# Side-chain changes in a minibinder against ribosomal protein uL10

The target was uL10, a protein of the large ribosomal subunit, from Alphaproteobacteria. Its site ran from a strand and an acidic loop along the largely hydrophobic helices near the C-terminus.

Target sequence: MRREEKSDLISALQSSLKDANGVFVVENHGLTVKELEGLRNELRPLVSVFKVVKNRLMKLALKDTNFEPVSEMMKRPTAVAVATDGLAVTKVLAKFAEEHPNLTIIGGKMDADVLDKDGIVQLSKLPSLLEIRGTIARILVEPASRLARVSAEYGKKN

Starting binder sequence: SMDELIRRAQRMLATFEPIARRDLAERDRVAASSGSEIDARLIGPSLARDLAETARPLLALIGRIERELRQ

The two are predicted to dock like this:
């Protein structure tokens, strides 16, 4: 890769990192082309970048960013996902890794949290903000609505 | 009597709603001040669990009222 192409790549990565809420690192140990393309398709709406980048280049792009701690995870040839929706990416990666042993989750960082594989798997199991808001709303409203309904039914019979 | 059961449920509901609203507001405030996205995301499930446990006796009484009304 020429010097100009390396500089352009680093600049593009740095721009993507500014808009990201997460960076995730995985290893590909023999996924088929079809499997990898399936993963790319699922990740496409959730990431600005999903590619193999030479570790030294990626470490340069991470320098002086919120995601610099991810550099310590990049010891072997790895693929990097720069996520615009980090929680959704954890869900895709955790499910894919469970179904495809040839993909190994190394770790990542989401906002302030540095995550290992187990942390990413645990995060993937959290309900979405919308789901939990709906659950809480139901708990608050159900007793009142059921009591009002049964009180009205009782009033009609008397 | 059904009147007594309904009044008891109404009193339990009147106690539950302001406590639940206060707990929700307080935990939202704590989540907003958290430095960790994961810790902030755990507050919602913890609150939902606590509210569900607090509501359980009230829902049980309402269920009893529903069953007795339909016999």
């Amino acid at each position: 890769m020429r010097r100009e192409e390396k500089s352009d790549l680093i600049s593009a990565l740095q721009s993507s990192l500014k808009d990201a809420n997460g960076v995730f690192v995985v290893e590909n140990h023999g996924l088929t082309v079809k499997e990898l393309e399936g993963l790319r398709n699922e990740l496409r709406p959730l990431v600005s970048v999903f590619k193999v980048v030479k570790n030294r280049l990626m470490k340069l792009a991470l320098k002086d960013t919120n995601f610099e701690p991810v550099s310590e995870m990049m010891k072997r040839p790895t693929a990097v996902a720069v996520a615009t929706d980090g929680l959704a990416v954890t869900k895709v990666l955790a499910k894919f890794a469970e179904e495809h042993p040839n993909l190994t989750i190394i770790g990542g960082k989401m906002d302030a949290d540095v995550l290992d594989k187990d942390g990413i798997v645990q995060l993937s199991k959290l309900p979405s903000l919308l789901e939990i808001r709906g659950t809480i709303a139901r708990i608050l409203v159900e007793p009142a609505s059921r009591l009002a309904r049964v009180s009205a039914e009782y009033g009609k019979k008397n | 009597s059904m009147d007594e059961l309904i009044r008891r449920a109404q009193r339990m509901l009147a106690t539950f709603e302001p406590i639940a609203r206060r707990d929700l507001a307080e935990r939202d405030r704590v989540a907003a001040s958290s430095g960790s996205e994961i810790d902030a995301r755990l507050i919602g499930p913890s609150l939902a669990r606590d509210l569900a446990e607090t509501a359980r006796p009230l829902l049980a009484l309402i269920g009893r009222i529903e069953r007795e009304l339909r016999q």

The binder had two helices and 71 residues, so all higher residue numbers below belong to the target. All structures and effects on binding came from computation rather than experiment. Each mutant was made from the current lead, initially the starting design.

## Ala40Lys/Leu42Met

Ala40Lys/Leu42Met was expected to bind about as well as the starting design and was not kept. In helix 2, methionine preserved leucine's contact with target Leu126, while position 40 had no stable partner with either side chain.

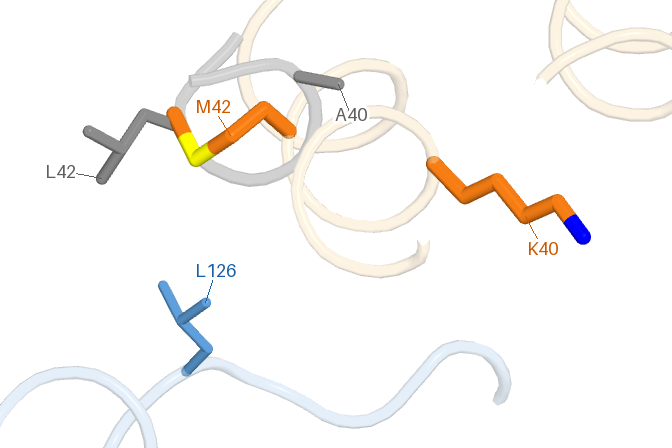
Leu42Met and Ala40Lys with target Leu126, showing old side chains in gray, new ones in orange and target residues in blue. Throughout, dashed lines are the polar contacts of just the one model drawn; the description keeps to bonds found in a majority of the models.

## Ile38Ser/Glu66Asp

Ile38Ser/Glu66Asp was expected to be a weaker binder. Serine hydrogen-bonded to target Asp113 but gave up isoleucine's hydrophobic contacts with Leu115 and Leu123. The shorter Asp66 paired with target Arg149 instead of Arg146 and lay near the like-charged Glu153. Either change could have been responsible.

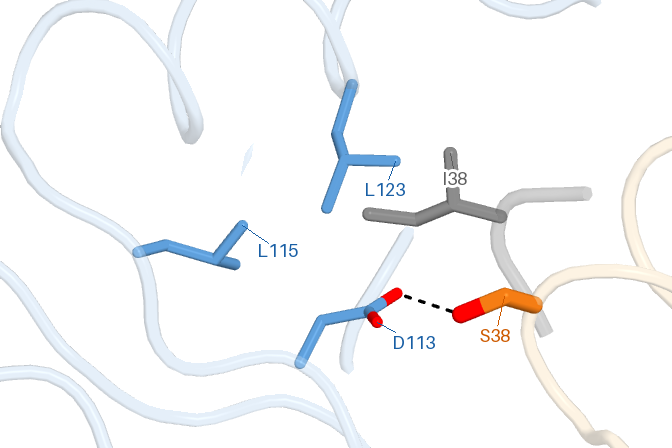
Ile38Ser with target Asp113, Leu115 and Leu123.

## Leu47Val/Leu69Ile

Predicted binding was essentially unchanged by Leu47Val/Leu69Ile, which was set aside. Val47 still met target Ile136, and Ile69 retained Val150, Tyr154 and Lys157, though not Glu153. Both positions apparently tolerated a similar aliphatic residue.

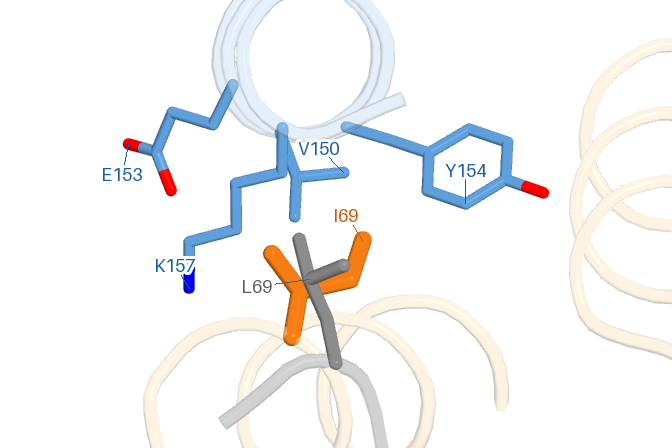
Leu69Ile with target Val150, Glu153, Tyr154 and Lys157.

## Gln10Leu/Leu13Val/Gly35Val/Ala55Met

A far weaker binder was expected from Gln10Leu/Leu13Val/Gly35Val/Ala55Met, which could not be placed reliably on the target. In helix 1, Gln10 had rested on target Leu147, and Leu13 on Pro143, Ala144 and Leu147. Disturbing this patch may have mattered, but no change was isolated.

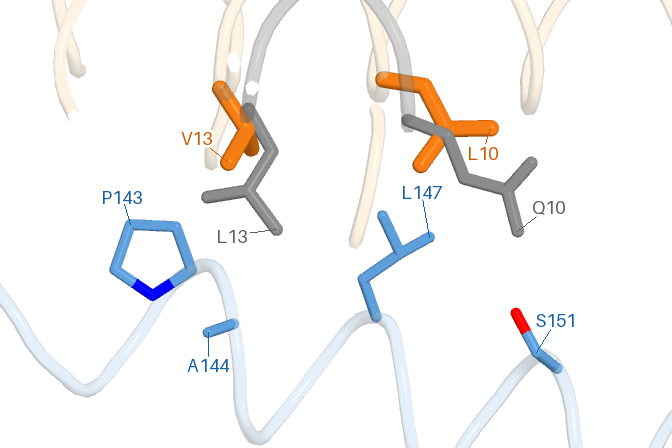
Leu13Val and Gln10Leu, overlaid on the earlier design's pose, with target Pro143, Ala144, Leu147 and Ser151.

## Phe16Met/Glu37Gln

The Phe16Met/Glu37Gln mutant was expected to bind more weakly. Gln37 removed a negative charge near target Asp111 but lost the contact with Met110, and Met16 only grazed Ile139. Binder Leu13 and Ile38 also lost packing, perhaps outweighing any electrostatic relief.

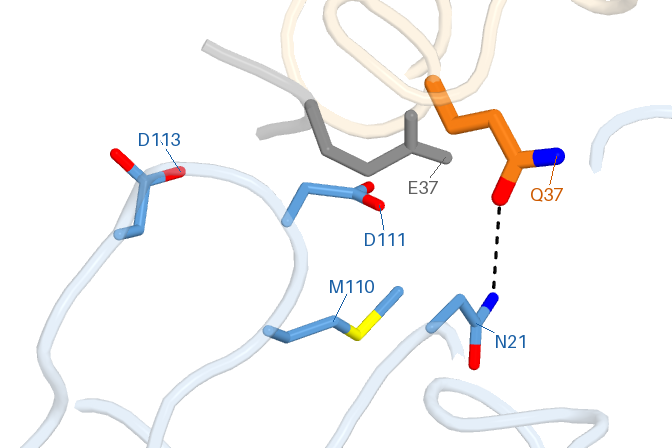
Glu37Gln with target Met110, Asp111 and Asp113.

## Asp3Tyr/Leu42Met/Leu58Trp/Arg70Asn

Asp3Tyr/Leu42Met/Leu58Trp/Arg70Asn was expected to be a much weaker binder, and its pose was uncertain. Previously, Asp3 had hydrogen-bonded to target Tyr154, Leu58 had lain against Pro143, and Arg70 had formed a salt bridge with Glu153. Since Leu42Met had been tolerated earlier, these three positions were the likelier causes.

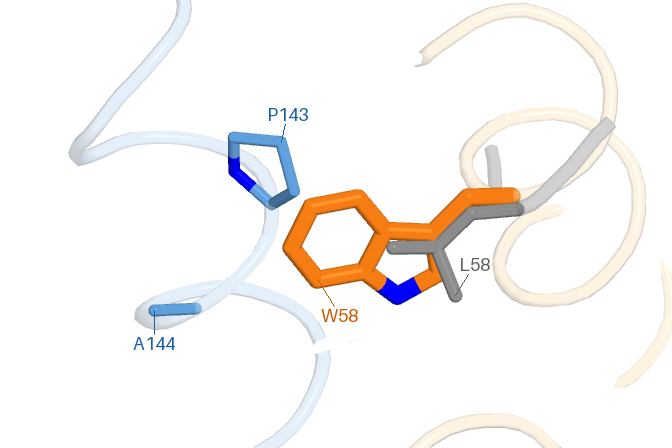
Leu58Trp with target Pro143 and Ala144.

## Arg21Ile/Arg27Phe/Glu37Val/Pro45Leu

Arg21Ile/Arg27Phe/Glu37Val/Pro45Leu was expected to be a much stronger binder and became the current lead. Neither helix 1 arginine had engaged the target consistently, whereas Ile21 reached Leu140 and Phe27 nestled among Leu129, Ile132, Arg133 and Ile136. Binder Phe16, Ala20 and Leu24 gained contacts too.

Val37 removed the charge near target Asp111, met Leu123 and formed a backbone hydrogen bond to Asp113. Leu45 kept proline's partners, Pro127 and Ile132, and may have steadied helix 2. Broader hydrophobic burial probably contributed, although no single change could be credited.

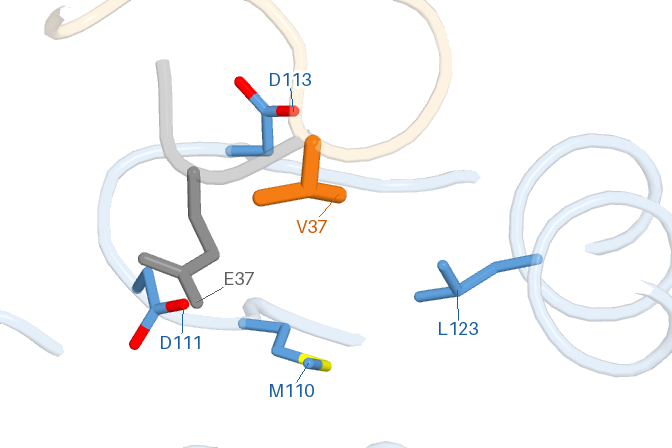
Glu37Val with target Met110, Asp111, Asp113 and Leu123.

## Phe16Ile/Arg41Met/Gly63Gln/Glu66Gln

Relative to the new lead, Phe16Ile/Arg41Met/Gly63Gln/Glu66Gln was expected to be a weaker binder. Ile16 lost phenylalanine's hold on target Ile139 and Pro143. Met41 preserved arginine's packing but not its hydrogen bond to the Pro127 backbone. Gln66 reduced the Arg146 salt bridge to a hydrogen bond, while position 63 stayed peripheral.

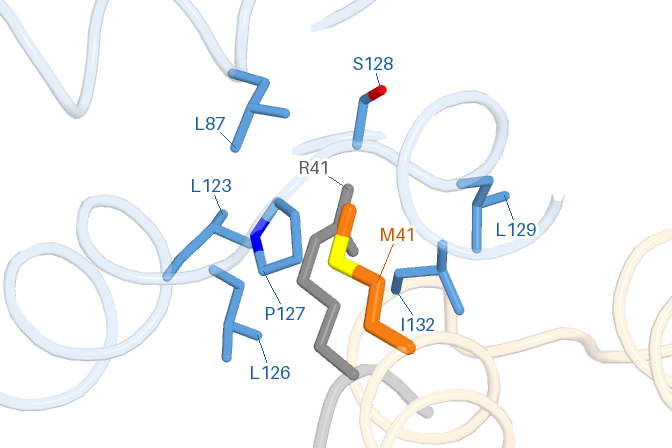
Arg41Met with target Leu87, Leu123, Leu126, Pro127, Leu129 and Ile132.

## Met2Trp/Ile38Trp

Met2Trp/Ile38Trp was expected to be a comparable binder and was not adopted. Trp2 lay on target Tyr154 as methionine had. Trp38 kept Gly119, Gln122 and Leu123 and added Leu115 and Leu126, suggesting room for a large ring but little net benefit.

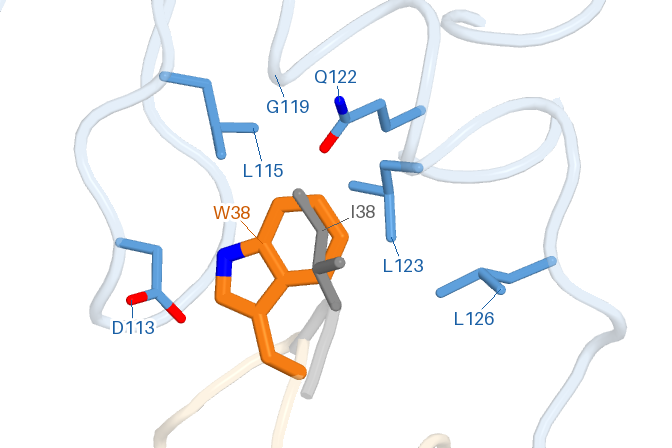
Ile38Trp with target Leu115, Gly119, Gln122, Leu123 and Leu126.

## Gly35Arg/Val37Glu

With Gly35Arg/Val37Glu, the expectation was a weaker binder. Arg35, in the loop, made little contact. Restoring Glu37 exchanged contacts with target Asp113 and Leu123 for Met110 and returned a negative charge beside Asp111, suggesting that valine better suited this acidic edge.

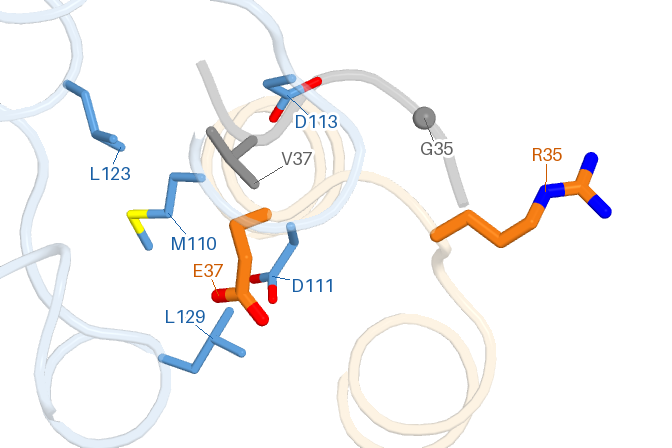
Val37Glu and Gly35Arg with target Met110, Asp111, Asp113 and Leu123.

## Leu13Phe/Ile38Pro

Weaker binding was predicted for Leu13Phe/Ile38Pro. Phe13 added target Leu140 and Leu147 to leucine's partners, but Pro38 relinquished Gly119, Gln122 and Leu123. Binder Ala9 and Ile21 lost their contacts with Leu147 and Leu140, respectively, so the ring may merely have displaced its neighbors.

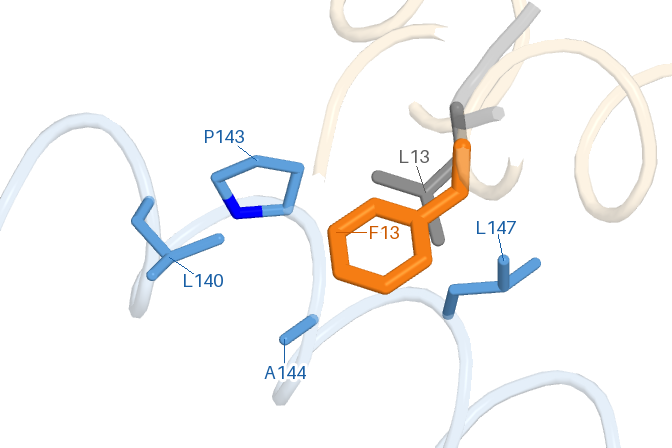
Leu13Phe with target Leu140, Pro143, Ala144 and Leu147.

## Phe16Arg/Ala20Asp/Ile21Leu/Leu51Pro

Phe16Arg/Ala20Asp/Ile21Leu/Leu51Pro was expected to be a far weaker binder. Arg16 traded packing on target Ile139 and Pro143 for a hydrogen bond to the Ile139 backbone, while Asp20 and Leu21 largely withdrew from Leu140. Charges probably suited this nonpolar surface poorly, and Pro51, though still against Ile139, may have distorted helix 2.

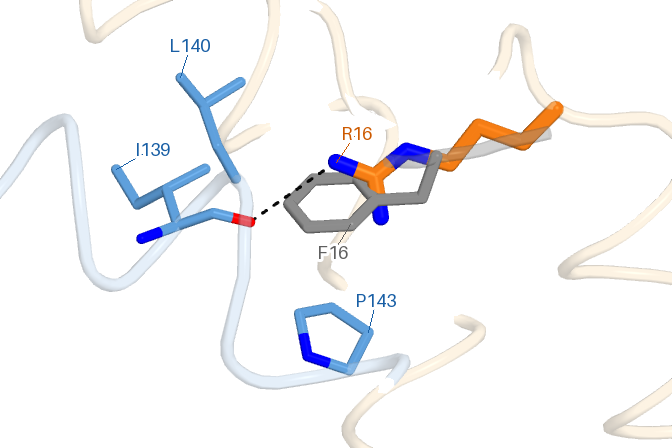
Phe16Arg, with the old binder overlaid on the new pose, beside target Ile139, Leu140 and Pro143.

## Ile38Gln/Ala52Phe

The Ile38Gln/Ala52Phe pair was expected to yield a weaker binder. Polar Gln38 only brushed the surface isoleucine had covered, and adjacent Val37 lost packing on target Asp113 and Leu123. Position 52 remained at the fringe of Ile139, making position 38 the likelier cause.

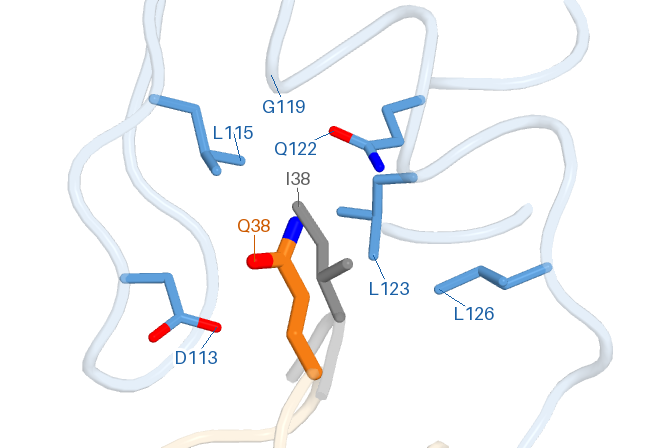
Ile38Gln with target Asp113, Gly119, Gln122 and Leu123.

## Ile38Thr/Glu66Tyr

Ile38Thr/Glu66Tyr was expected to bind more weakly than the current lead. Thr38 made a backbone hydrogen bond to target Asp113 but no longer covered Gly119, Gln122 or Leu123. Tyr66 stayed against Val150 but, being uncharged, could not keep the Arg146 salt bridge.

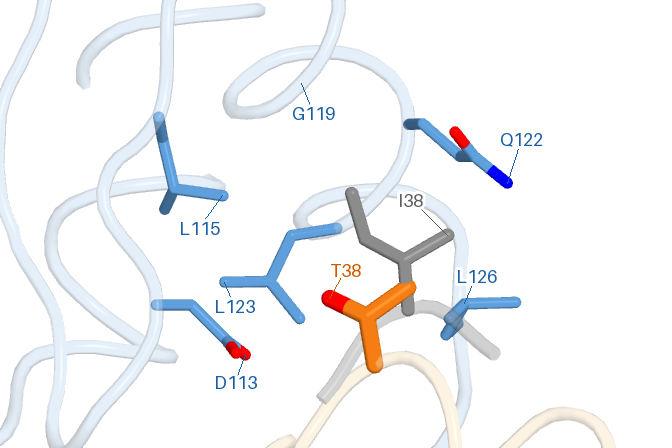
Ile38Thr with target Asp113, Gly119, Gln122 and Leu123.

## Leu24Trp/Asp28Trp/Leu45Phe/Ala52Phe

Predicted binding weakened sharply with Leu24Trp/Asp28Trp/Leu45Phe/Ala52Phe. Trp28 replaced a salt bridge to target Arg133 with packing alone, and Phe45 shifted from Ile132 to Leu126. Trp24 reached Leu140 as binder Ile21 lost it. The added rings may have crowded an already well-fitted surface.

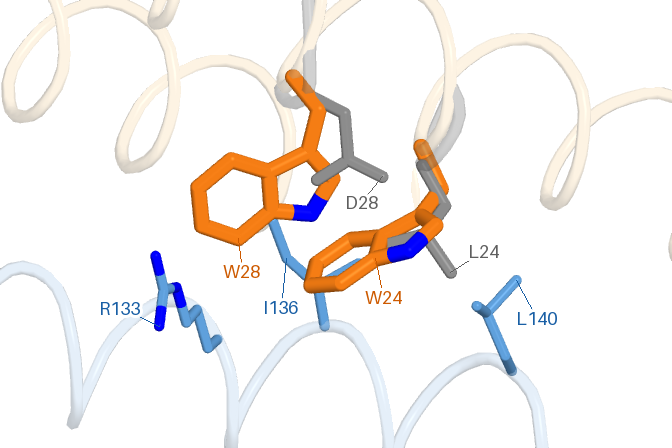
Leu24Trp and Asp28Trp, with the old binder overlaid on the new pose, beside target Arg133, Ile136 and Leu140.

## Arg41Trp/Leu59Trp

A much weaker binder was expected from Arg41Trp/Leu59Trp. Trp41 still hydrogen-bonded to the target Pro127 backbone but lost Leu123 and Leu129, while Trp59 exchanged Glu142 for Ile139. Binder Val37 also released Asp113, suggesting that the rigid rings altered how helix 2 sat.

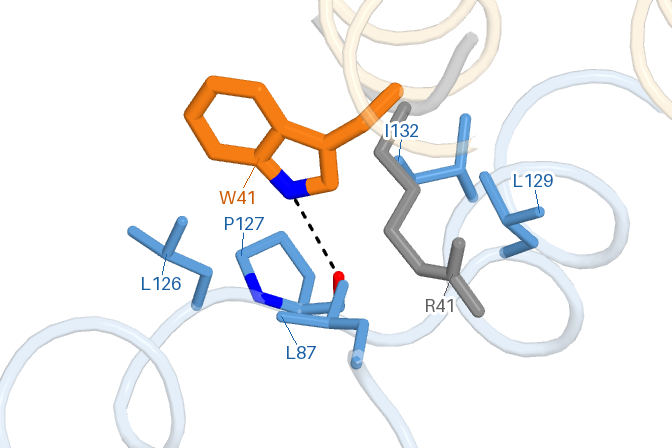
Arg41Trp, with the old binder overlaid on the new pose, beside target Leu126, Pro127, Leu129 and Ile132.

## Gly35Tyr/Ile38Met/Leu45Ile/Leu58Phe

Gly35Tyr/Ile38Met/Leu45Ile/Leu58Phe was expected to bind far more weakly. Met38 kept target Leu123 but lost Gly119 and Gln122, and Tyr35 found no stable partner. Ile45 and Phe58 retained their predecessors' contacts, although binder Leu13 and Phe16 lost Pro143. These differences only partly explained so large a decline.

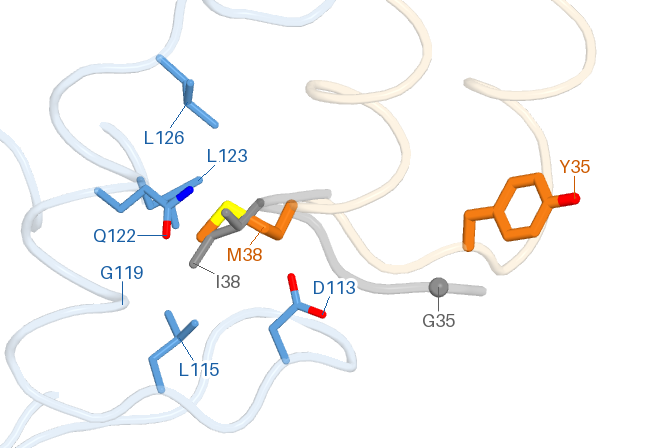
Ile38Met and Gly35Tyr with target Asp113, Gly119, Gln122 and Leu123.

## Asp28Asn/Ser36Thr

For Asp28Asn/Ser36Thr, a weaker binder was expected. Neutral Asn28 made a hydrogen bond rather than a salt bridge with target Arg133, and binder Leu24, Val37 and Ile38 each lost some packing. Position 36 remained marginal to Asp113, so the lost charge pair was the more plausible cause.

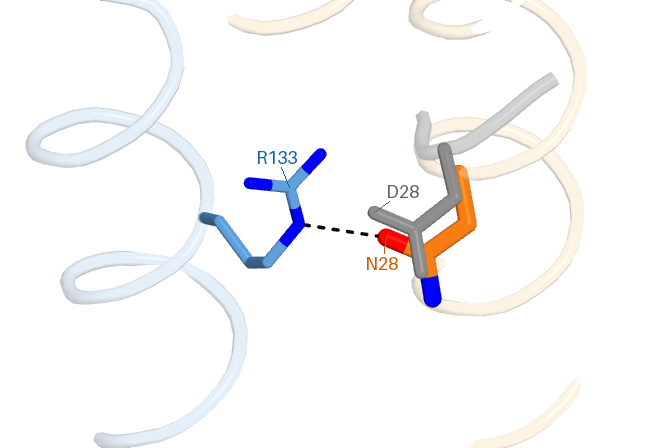
Asp28Asn with target Arg133.

## Ala40Lys/Leu69Gln

Ala40Lys/Leu69Gln was expected to be a stronger binder and became the current lead. Gln69 kept leucine's packing on target Val150, Glu153 and Tyr154, while a hydrogen bond to the Glu153 backbone replaced a backbone bond to Lys157. Binder Ser36 also regained a hydrogen bond to Asp113. Lys40 scarcely reached Leu129 and had appeared earlier in a neutral mutant, which pointed toward Gln69 without proving its role.

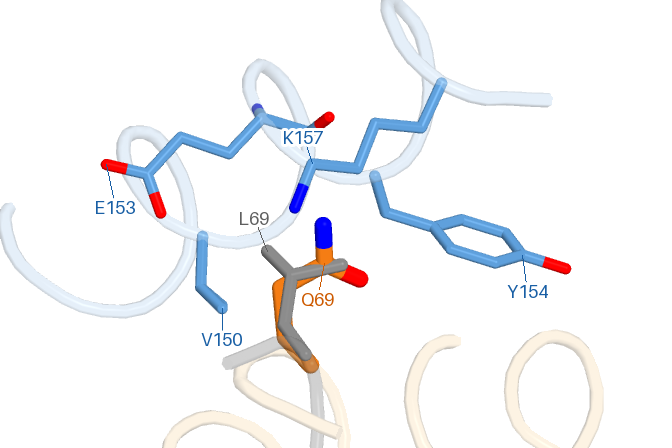
Leu69Gln with target Val150, Glu153, Tyr154 and Lys157.

## The final design and the target's preferences

The best design carried Arg21Ile/Arg27Phe/Glu37Val/Ala40Lys/Pro45Leu/Leu69Gln. It was expected to be a far stronger binder than the starting design, and its interface was modelled with confidence.

Final binder sequence: SMDELIRRAQRMLATFEPIAIRDLAEFDRVAASSGSVIDKRLIGLSLARDLAETARPLLALIGRIEREQRQ

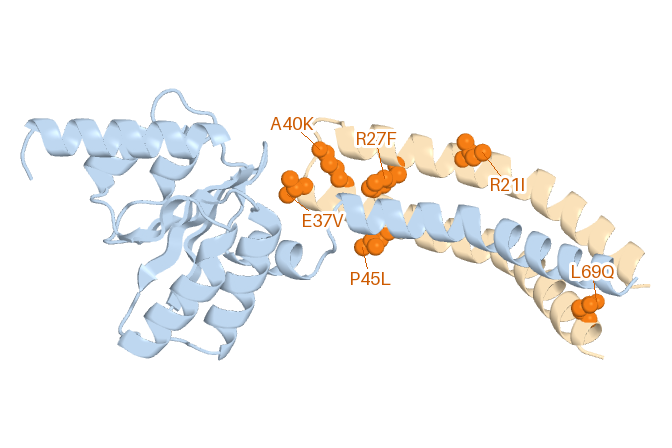
The final complex, with the target pale blue, the binder pale orange and side chains that differ from the start as orange spheres.

The predictions favored continuous hydrophobic coverage of the target from Leu129 to Leu147, supplied by binder Leu13, Phe16, Ala20, Ile21, Leu24 and Phe27 in helix 1 and Leu45, Leu51, Leu58, Leu59 and Ile62 in helix 2. Near the acidic loop, they favored valine at binder position 37 and a nonpolar residue at 38 able to cover target Gly119, Gln122 and Leu123, as isoleucine and tryptophan did but methionine did not.

The favored polar contacts paired binder Asp28 with target Arg133 and binder Glu66 with target Arg146 and Arg149. Binder Arg41 and Gln69 each combined packing with a hydrogen bond to the target backbone.

Because changes always came in groups, individual preferences remained inferences. The predictions argued against small or polar residues at binder position 38, glutamate at 37, charges at 16 and 20, loss of the acids at 28 and 66, and several bulky rings introduced together into the already packed center.